Antibody mutations against an Xcc1710-like domain

The target is an Xcc1710-like domain-containing protein from Pseudomonadota, possibly one domain of it: MKLHLHSDAGQPLFTGYGADHVLINDRRYESGLLLTPAGVEPAPWADARFETLVAAHFEWIAGHDLDILLFGTGTRLRFPHPALTRALVEARIGLEVMDIGALCRTYNILAGEGRQVGAAVLIEAG

The starting binder is an antibody Fv, a pair of heavy-chain and light-chain variable domains: VH: QVQLVQSGAEVKKPGASVKVSCKAFGYTFTKYIMHWVRQAPGQGLEWVGWIIPSKGKTNYAQKFQGRVTMTRDTSISTAYMELSRLRSDDTAVYYCARLVVSRVRLDIWGQGTMVTVSS VL: DIQMTQSPSSVSASVGDRVTIACRASESAIIFANWYQQRPGKAPQLLIYAASNLQSGVPSRFSGSGSGTDFTLTINSLQPEDFATYYCQQLYVGPYTFGGGTKLEIK

The two are predicted to dock like this:
């Protein structure tokens, strides 16, 4: 899926996605990552599946300066156990869980508005 | 060579504070979460808390909330744990340990710092 | 909070024996239980992570198994250097609690 890009080339935005990848400023990524206005970061969940998420993954996110975290669960919507995401609540980071398509579109909107938003992307190969 | 080197043993009176340091060698300090664990003489291991060195975010076991402060200085790759209003049951060896978040393991431990609280 | 109950608290065994140590979590830790060895006067050393993965440099006579609430460390063919105290720890959700320990003594 290709996304229509309307912002300056210097701002990192999703430009496409599929079942096994995302495109950020037209660059292909095939492992889980975190996207913030500061750029793409390698994520500790790069090789994780949804079933192997742990609280430490979200604790790591909570160390970032974010108001909102969009958590993408891949091609279908799945909800992490609340005990996993407790660190986000304690850091007063809002959590929105969504599929990959909704994640890409919502991130681009919020980042384009200048919000302190992060997109945590889970990519499960196969 | 990857290692964590802690500050030396401390003897304190009740009511004082102690600050233990943990210096990281051989790896990128800000890429890993640092845990602190203590062990009273003859007792088991007890989790104290963690710090994320890149941003300084912390989380403490409820038992230590209000008495422990974890900090870091990224310019010298050093983590700190300060425990205040010491009492005799705070006598323990205090360890720092590195968490590899992607593999969910405490793989490297400091040598420990003995803190003795006595009148 | 997930509590880790470790048994037995101590065991006496001979060189060459097979020793099994159990750890039970009060709630599921999925697979996220780790095992440590602590020799007298030394820091703990990681043996097993995520229930069954052997840490680099650990002898293959050590193995781990389990999931959910029940986890086991097994030492096959006990060696003199294996007498130590062993701890389990869950790393699924905070607080990251340890078991009470198992002291392994050689007869």
């Amino acid at each position: 899926m290709k996304l229509h890009l309307h912002s300056d080339a210097g701002q990192p935005l999703f430009t496409g996605y599929g079942a096994d990848h995302v495109l950020i400023n037209d660059r292909r990524y095939e492992s889980g990552l975190l996207l913030t206005p500061a750029g793409v970061e390698p994520a500790p969940w790069a090789d994780a599946r949804f079933e192997t998420l742990v609280a430490a993954h979200f604790e790591w996110i909570a160390g970032h300066d974010l108001d909102i975290l969009l958590f993408g669960t891949g091609t279908r919507l799945r909800f992490p156990h609340p005990a996993l995401t407790r660190a986000l609540v304690e850091a007063r980071i809002g959590l929105e869980v969504m599929d990959i398509g909704a994640l890409c579109r919502t991130y681009n909107i919020l980042a384009g508005e200048g919000r302190q938003v992060g997109a945590a992307v889970l990519i499960e190969a196969g | 060579q990857v290692q964590l080197v802690q500050s030396g043993a401390e003897v304190k009176k009740p009511g004082a504070s102690v600050k233990v340091s943990c210096k990281a060698f051989g790896y990128t300090f800000t890429k890993y979460i640092m845990h602190w664990v203590r062990q009273a003489p003859g007792q088991g291991l007890e989790w104290v808390g963690w710090i994320i060195p890149s941003k300084g975010k912390t989380n403490y076991a409820q038992k230590f909330q209000g008495r422990v402060t974890m900090t870091r200085d990224t310019s010298i790759s050093t983590a700190y744990m300060e425990l205040s209003r010491l009492r005799s049951d705070d006598t323990a060896v205090y360890y720092c340990a590195r968490l590899v978040v992607s593999r969910v393991r405490l793989d490297i431990w400091g040598q420990g710092t003995m803190v003795t609280v006595s009148s | 909070d997930i509590q880790m109950t470790q048994s037995p608290s101590s065991v006496s065994a001979s060189v060459g024996d097979r020793v099994t140590i159990a750890c039970r979590a009060s709630e599921s830790a999925i697979i996220f239980a780790n095992w440590y060895q602590q020799r007298p006067g030394k820091a703990p050393q990681l043996l097993i992570y995520a229930a069954s993965n052997l840490q680099s440099g650990v002898p293959s006579r050590f193995s781990g198994s389990g999931s959910g609430t029940d986890f086991t460390l097994t030492i096959n063919s006990l060696q003199p250097e294996d007498f130590a105290t062993y701890y389990c720890q869950q790393l699924y959700v905070g607080p990251y609690t340890f078991g009470g320990g198992t002291k392994l003594e050689i007869k």

The site is largely helical. It takes in much of the target's stretch from Glu51 to His64, part of a second stretch from Ala83 to Ile93, and Pro44 in a loop. Nonpolar side chains such as Val54, Trp60 and Leu84 share this surface with several alanines and the acidic Glu59 and Glu90.

All structures here are computed, so every effect on binding is a prediction and not a measurement. Residues are numbered sequentially along each chain, without an antibody numbering scheme. Each mutant is built on and compared with the incumbent, the best design so far.

What does light-chain Tyr92His do in CDR-L3?

Prediction: The mutant is far less likely to bind, by the model, and the starting design stays. Tyr92 rests against the target's Val54 and Leu84 while its backbone hydrogen-bonds to that of Ala55. Histidine is smaller and more polar, so it may cover this nonpolar patch poorly. The modeled complex is too uncertain to show what it touches.

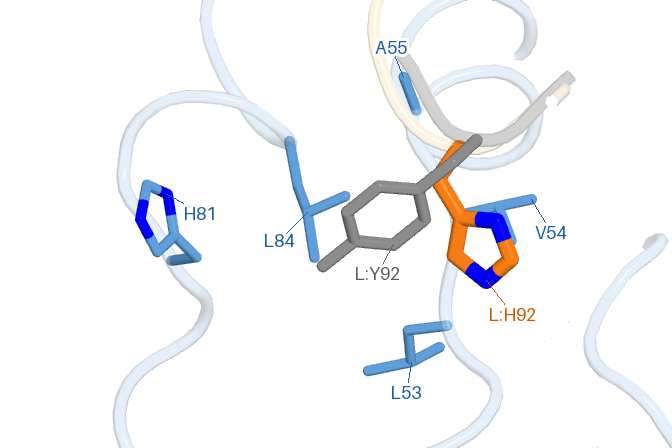
Light-chain Tyr92His, with the old side chain in gray, the new one in orange, and the target's Leu53, Val54, Ala55, His81 and Leu84 in blue. In every panel, a dashed line is a polar contact in that particular model; only those that persist from model to model count as bonds in the text.

How does light-chain Gly94Pro fare, a little further along the same loop?

Prediction: The model makes binding more likely, and this mutant becomes the incumbent. Glycine only grazes the target's Ala55, Glu59 and Arg86, and proline just brushes Ala55 and Glu59. Elsewhere, heavy-chain Val101 gains contact with the target's Trp60, while heavy-chain Asn59 loses its hydrogen bond to the target's Glu90. Proline restricts the backbone where glycine leaves it free, so the benefit may come from a steadier loop.

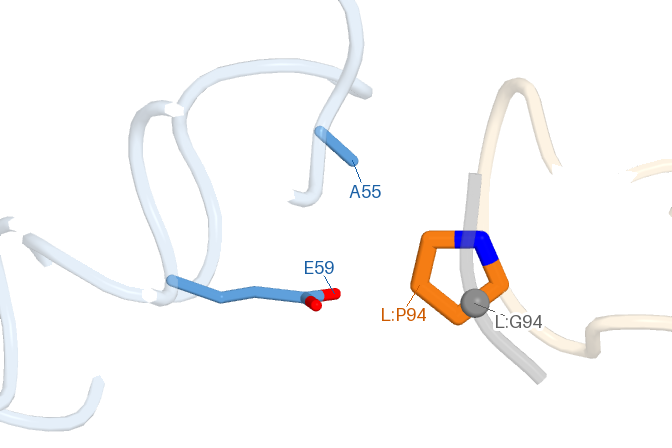
Light-chain Gly94Pro with the target's Ala55 and Glu59.

What happens with light-chain Tyr92Ile?

Prediction: Binding becomes far less likely in the model, so tyrosine stays. There is no reliable placement to compare with tyrosine's contacts at the target's Val54, Ala55 and Leu84. Since both a polar ring and a branched hydrocarbon fare badly here, the position probably depends on the size and shape of tyrosine, beyond simple hydrophobicity.

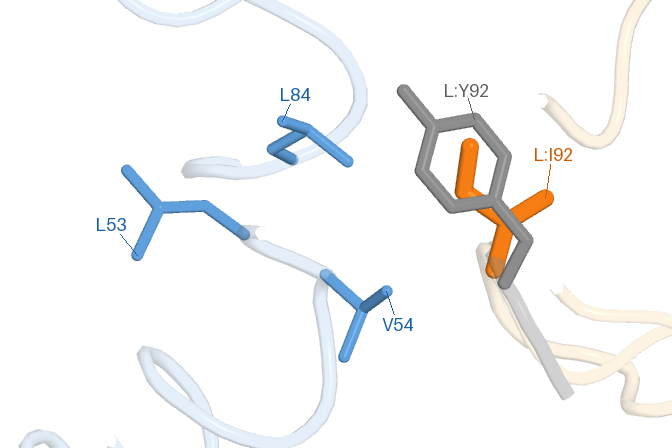
Light-chain Tyr92Ile with the target's Leu53, Val54 and Leu84.

What is the effect of light-chain Val93Ala, next door?

Prediction: This mutant is rated far less likely to bind and is set aside. Valine sits against the target's Ala83, whereas alanine only skims Ala55, Ala83 and Leu84. An alanine on the target offers just a methyl group, so the binder's side chain presumably has to supply the reach.

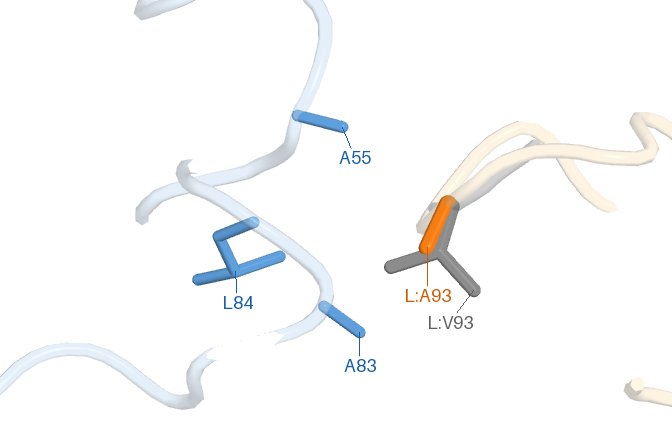
Light-chain Val93Ala beside the target's Ala55, Ala83 and Leu84.

What does heavy-chain Val100Asp do in CDR-H3?

Prediction: By the model, the mutant is more likely to bind, and Asp100 joins light-chain Pro94 in the incumbent. Neither valine nor aspartate keeps up a contact with the target, so contacts do not explain the gain. Exchanging a nonpolar side chain for a charged one might suit the loop's shape or its exposure to water, but that is conjecture.

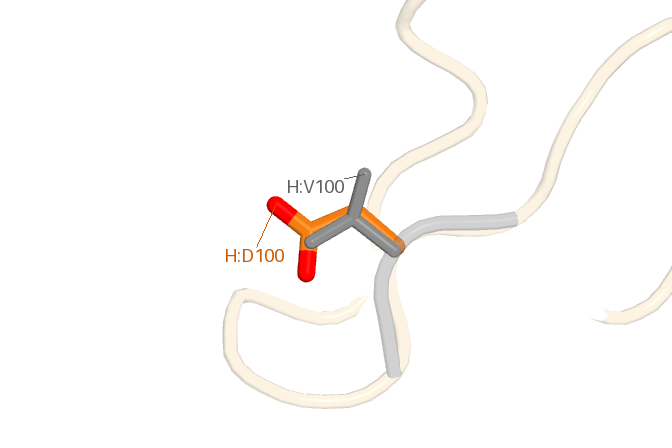
Heavy-chain Val100Asp, with no target residue near enough to be drawn.

How does the design respond to light-chain Tyr96Pro in CDR-L3?

Prediction: It is far less likely to bind, according to the model, and the incumbent stands. Tyr96 lies against the target's Glu59 and hydrogen-bonds to it. Proline has neither the length nor a hydrogen-bond donor, and it makes no lasting contact. Light-chain Pro94 settles onto the target's Ala55, which apparently does not make up for the loss.

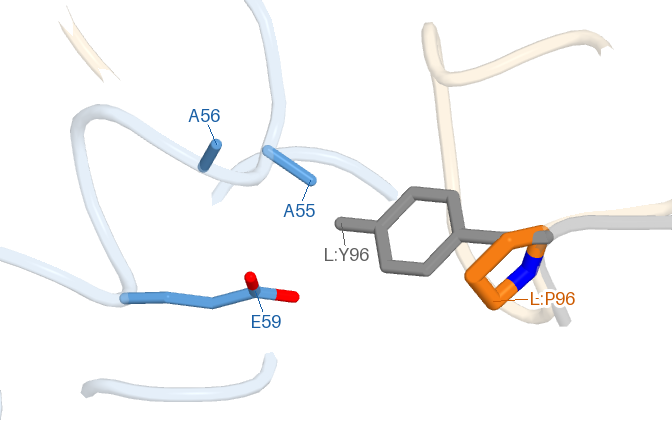
Light-chain Tyr96Pro with the target's Ala55, Ala56 and Glu59.

What follows from heavy-chain Trp50Glu in CDR-H2?

Prediction: The model finds binding about as likely as before, and tryptophan is retained. Trp50 both leans on the target's Glu59 and hydrogen-bonds to it. The mutation instead puts a negative charge near that acid, and heavy-chain Ile52 loses contact with the target's Ala62. Such changes would ordinarily be expected to hurt, so the contacts leave this even result unexplained.

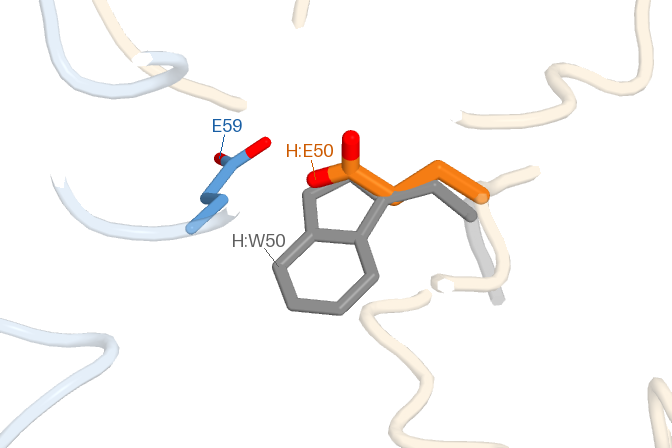
Heavy-chain Trp50Glu next to the target's Glu59.

What about light-chain Ile30Tyr, in CDR-L1?

Prediction: The mutant comes out far less likely to bind and is dropped. Isoleucine and tyrosine each make only glancing contact with the target's Glu51, which offers no explanation for so large a change. The bulkier ring might disturb its own loop, where light-chain Phe32 meets the target's Thr52 and Val54.

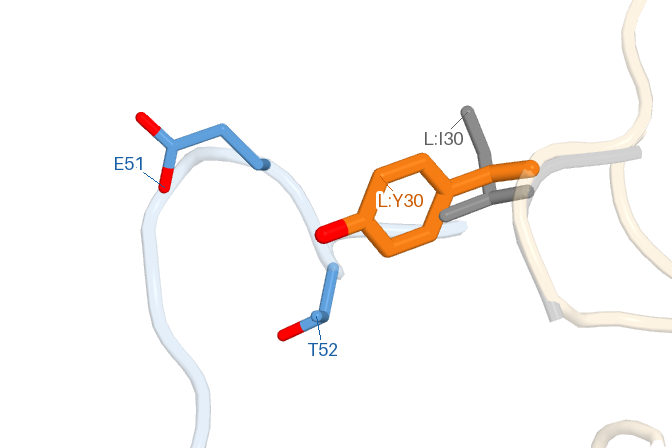
Light-chain Ile30Tyr with the target's Glu51 and Thr52.

How does light-chain Tyr96His compare with the incumbent?

Prediction: It is less likely to bind, by the model, so Tyr96 remains. Histidine only brushes the target's Glu59, without tyrosine's hydrogen bond, and heavy-chain Ile52 comes away from the target's Ala62. Together with the larger penalty for proline, this suggests that a ring is of some use here, but that tyrosine's length and hydroxyl are what engage the acid.

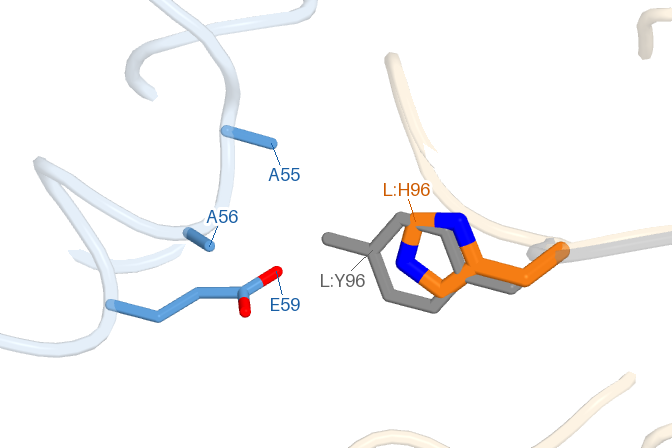
Light-chain Tyr96His with the target's Ala55, Ala56 and Glu59.

What does light-chain Val93Ala do now that the incumbent carries heavy-chain Asp100?

Prediction: Binding is again less likely in the model, though the drop is smaller, and valine stays. Firm contact with the target's Ala83 gives way to faint contact with Ala55, Ala83 and Leu84. This time light-chain Tyr92 also loses its hold on the target's Val54, hinting that the valine helps seat its neighbor.

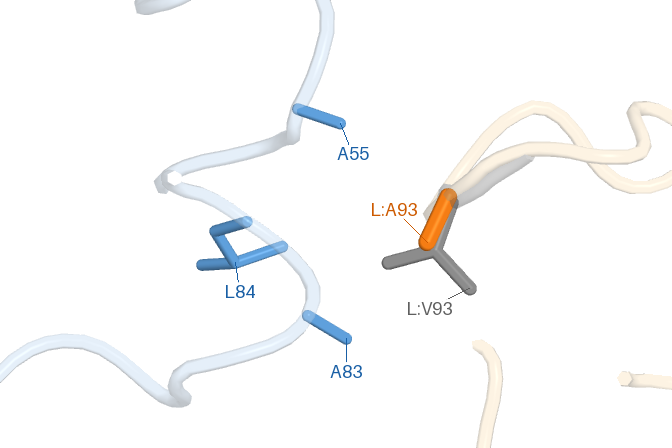
Light-chain Val93Ala with the target's Ala55, Ala83 and Leu84.

What comes of heavy-chain Ser102Val in CDR-H3?

Prediction: The modeled likelihood of binding is essentially unchanged, and serine is kept. Both side chains rest on the target's Pro44. Giving up the hydroxyl for more nonpolar surface seems to make little net difference to that contact.

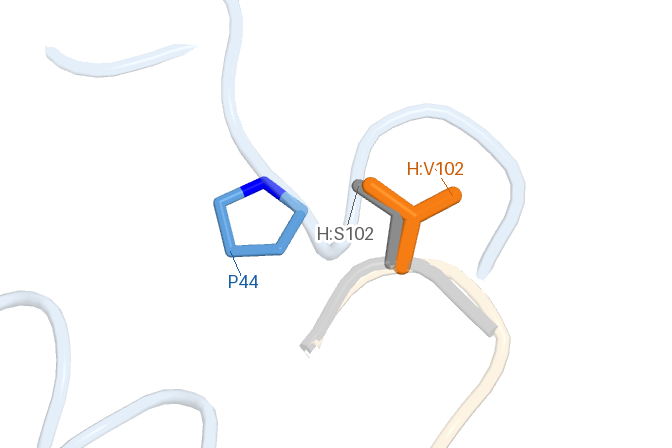
Heavy-chain Ser102Val beside the target's Pro44.

And heavy-chain Ser102Thr?

Prediction: This mutant is about as likely to bind as the incumbent, by the model, and is not adopted. Threonine combines a hydroxyl like serine's with a branch like valine's, and it too lies against the target's Pro44. The position appears to accept small side chains whether polar or not.

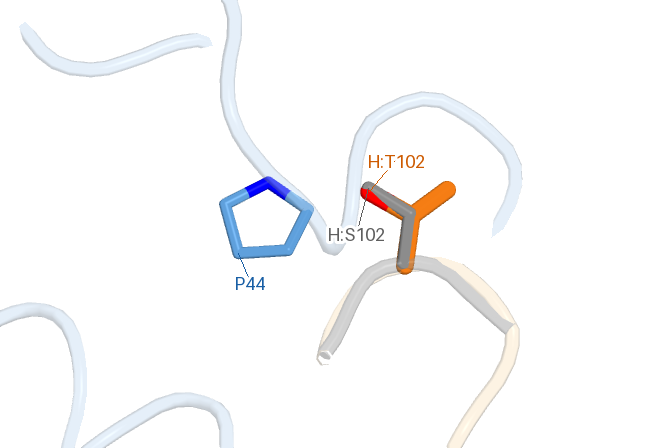
Heavy-chain Ser102Thr beside the target's Pro44.

How does heavy-chain Ile52His fare in CDR-H2?

Prediction: The model sees no clear change in the likelihood of binding, so isoleucine stays. Ile52 touches the target's Glu59, Ala62 and Gly63. Histidine keeps Gly63, gives up the others, and lies against the target's Trp60 while hydrogen-bonding to its backbone. The new interactions may roughly repay the lost ones.

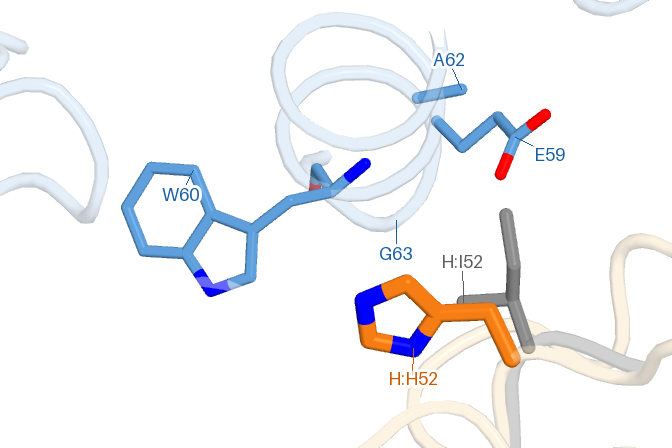
Heavy-chain Ile52His with the target's Glu59, Trp60, Ala62 and Gly63.

What happens with heavy-chain Lys57Leu, in the same loop?

Prediction: The mutant is more likely to bind, by the model, and takes over as the incumbent. Before the mutation, lysine contacts the target's Ala91, and afterward leucine covers both Glu90 and Ala91. Heavy-chain Trp50 also gains contact with the target's Ala87, and heavy-chain Lys55 forms a hydrogen bond to the backbone of the target's Ala62. A compact nonpolar side chain plausibly fits this helix face better than a long charged one, since even glutamate has a hydrocarbon stem to lean on.

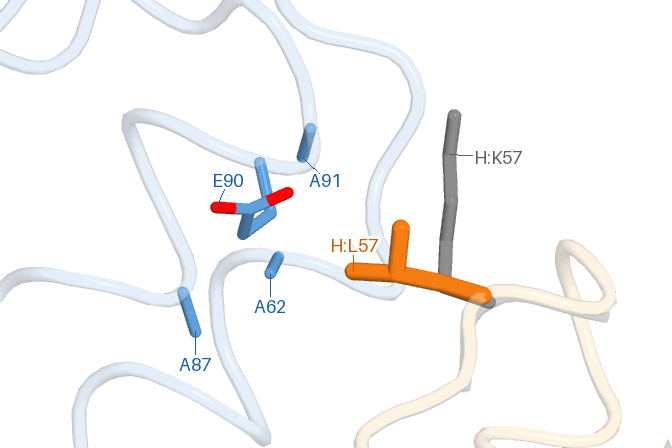
Heavy-chain Lys57Leu with the target's Ala62, Ala87, Glu90 and Ala91.

What is the effect of heavy-chain Val101Trp in CDR-H3?

Prediction: Binding is computed to be less likely, and the incumbent holds. Valine nestles among the target's Pro44, Ala56, His57 and Trp60. Tryptophan keeps Pro44 and Trp60 but loses Ala56 and His57, which suggests that its ring is too large to settle into the same space.

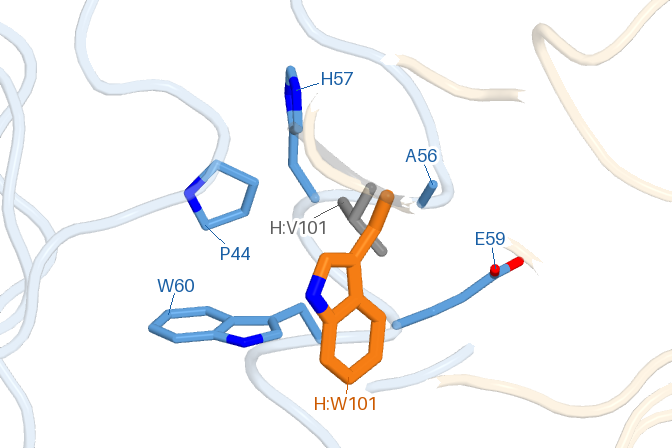
Heavy-chain Val101Trp with the target's Pro44, Ala56, His57, Glu59 and Trp60.

What does heavy-chain Val101Pro do at that position?

Prediction: It leaves the design about equally likely to bind in the model, so valine remains. Proline preserves the contacts with the target's Pro44, Ala56 and Trp60, losing only His57. That contact therefore looks dispensable, and a compact nonpolar shape may be what matters.

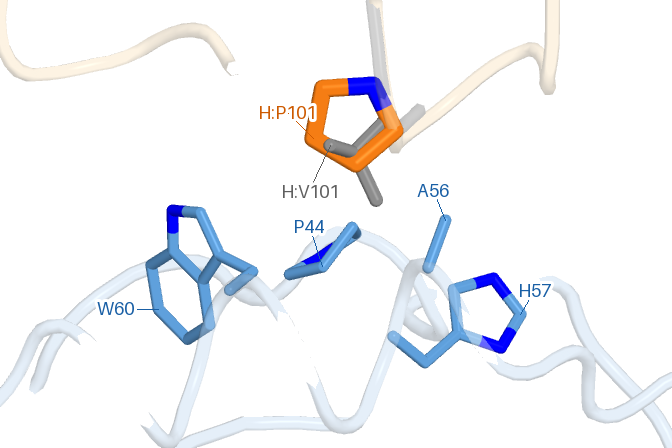
Heavy-chain Val101Pro with the target's Pro44, Ala56, His57 and Trp60.

How does the design respond to heavy-chain Leu99Val, also in CDR-H3?

Prediction: The model rates it about as likely to bind, and leucine is retained. Leu99 only skims the target's Ala56 and Glu59, while the shorter valine has no consistent contact. Such marginal interactions probably contribute little.

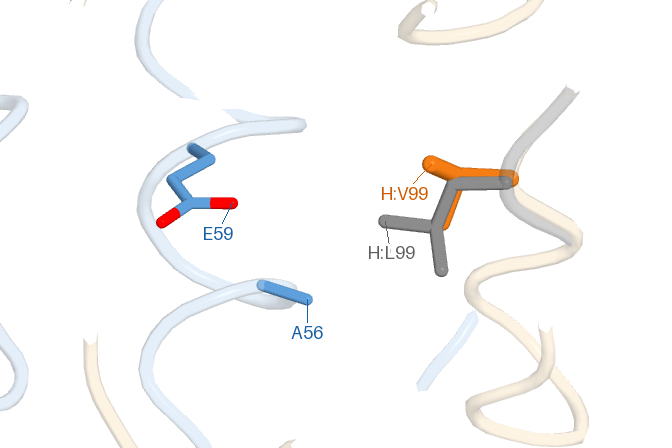
Heavy-chain Leu99Val with the target's Ala56 and Glu59.

The best design of the series carries light-chain Gly94Pro + heavy-chain Val100Asp + heavy-chain Lys57Leu. By the model, it is far more likely to bind than the starting design, and its interface is predicted with confidence.

Its sequence is: VH: QVQLVQSGAEVKKPGASVKVSCKAFGYTFTKYIMHWVRQAPGQGLEWVGWIIPSKGLTNYAQKFQGRVTMTRDTSISTAYMELSRLRSDDTAVYYCARLDVSRVRLDIWGQGTMVTVSS VL: DIQMTQSPSSVSASVGDRVTIACRASESAIIFANWYQQRPGKAPQLLIYAASNLQSGVPSRFSGSGSGTDFTLTINSLQPEDFATYYCQQLYVPPYTFGGGTKLEIK

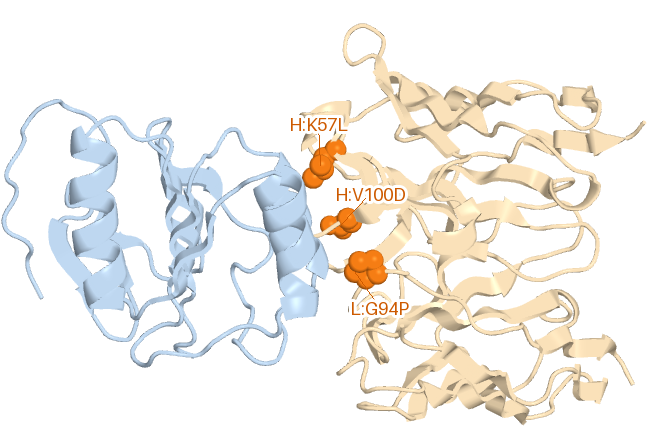
The whole final complex, with the target in pale blue, the binder in pale orange, and the side chains that differ from the start as orange spheres.

Against this target, the predictions favor a CDR-L3 that covers the nonpolar patch and reaches the acid beside it. That means light-chain Tyr92 on the target's Val54 and Leu84, light-chain Val93 on its Ala83, and light-chain Tyr96 hydrogen-bonded to its Glu59. Proline is preferred to glycine at light-chain position 94, perhaps because it holds the loop in shape.

On the heavy-chain side, they favor compact nonpolar residues: leucine at position 57 against the target's Glu90 and Ala91, and valine or proline at position 101 against its Pro44, Ala56 and Trp60. Aspartate is preferred to valine at heavy-chain position 100 despite making no lasting contact. Heavy-chain positions 50, 52, 99 and 102 tolerate the replacements tried, so touching the target does not by itself make a residue essential. The changes to avoid, by the model, are smaller side chains at light-chain positions 92, 93 and 96, tyrosine at light-chain position 30, and tryptophan at heavy-chain position 101.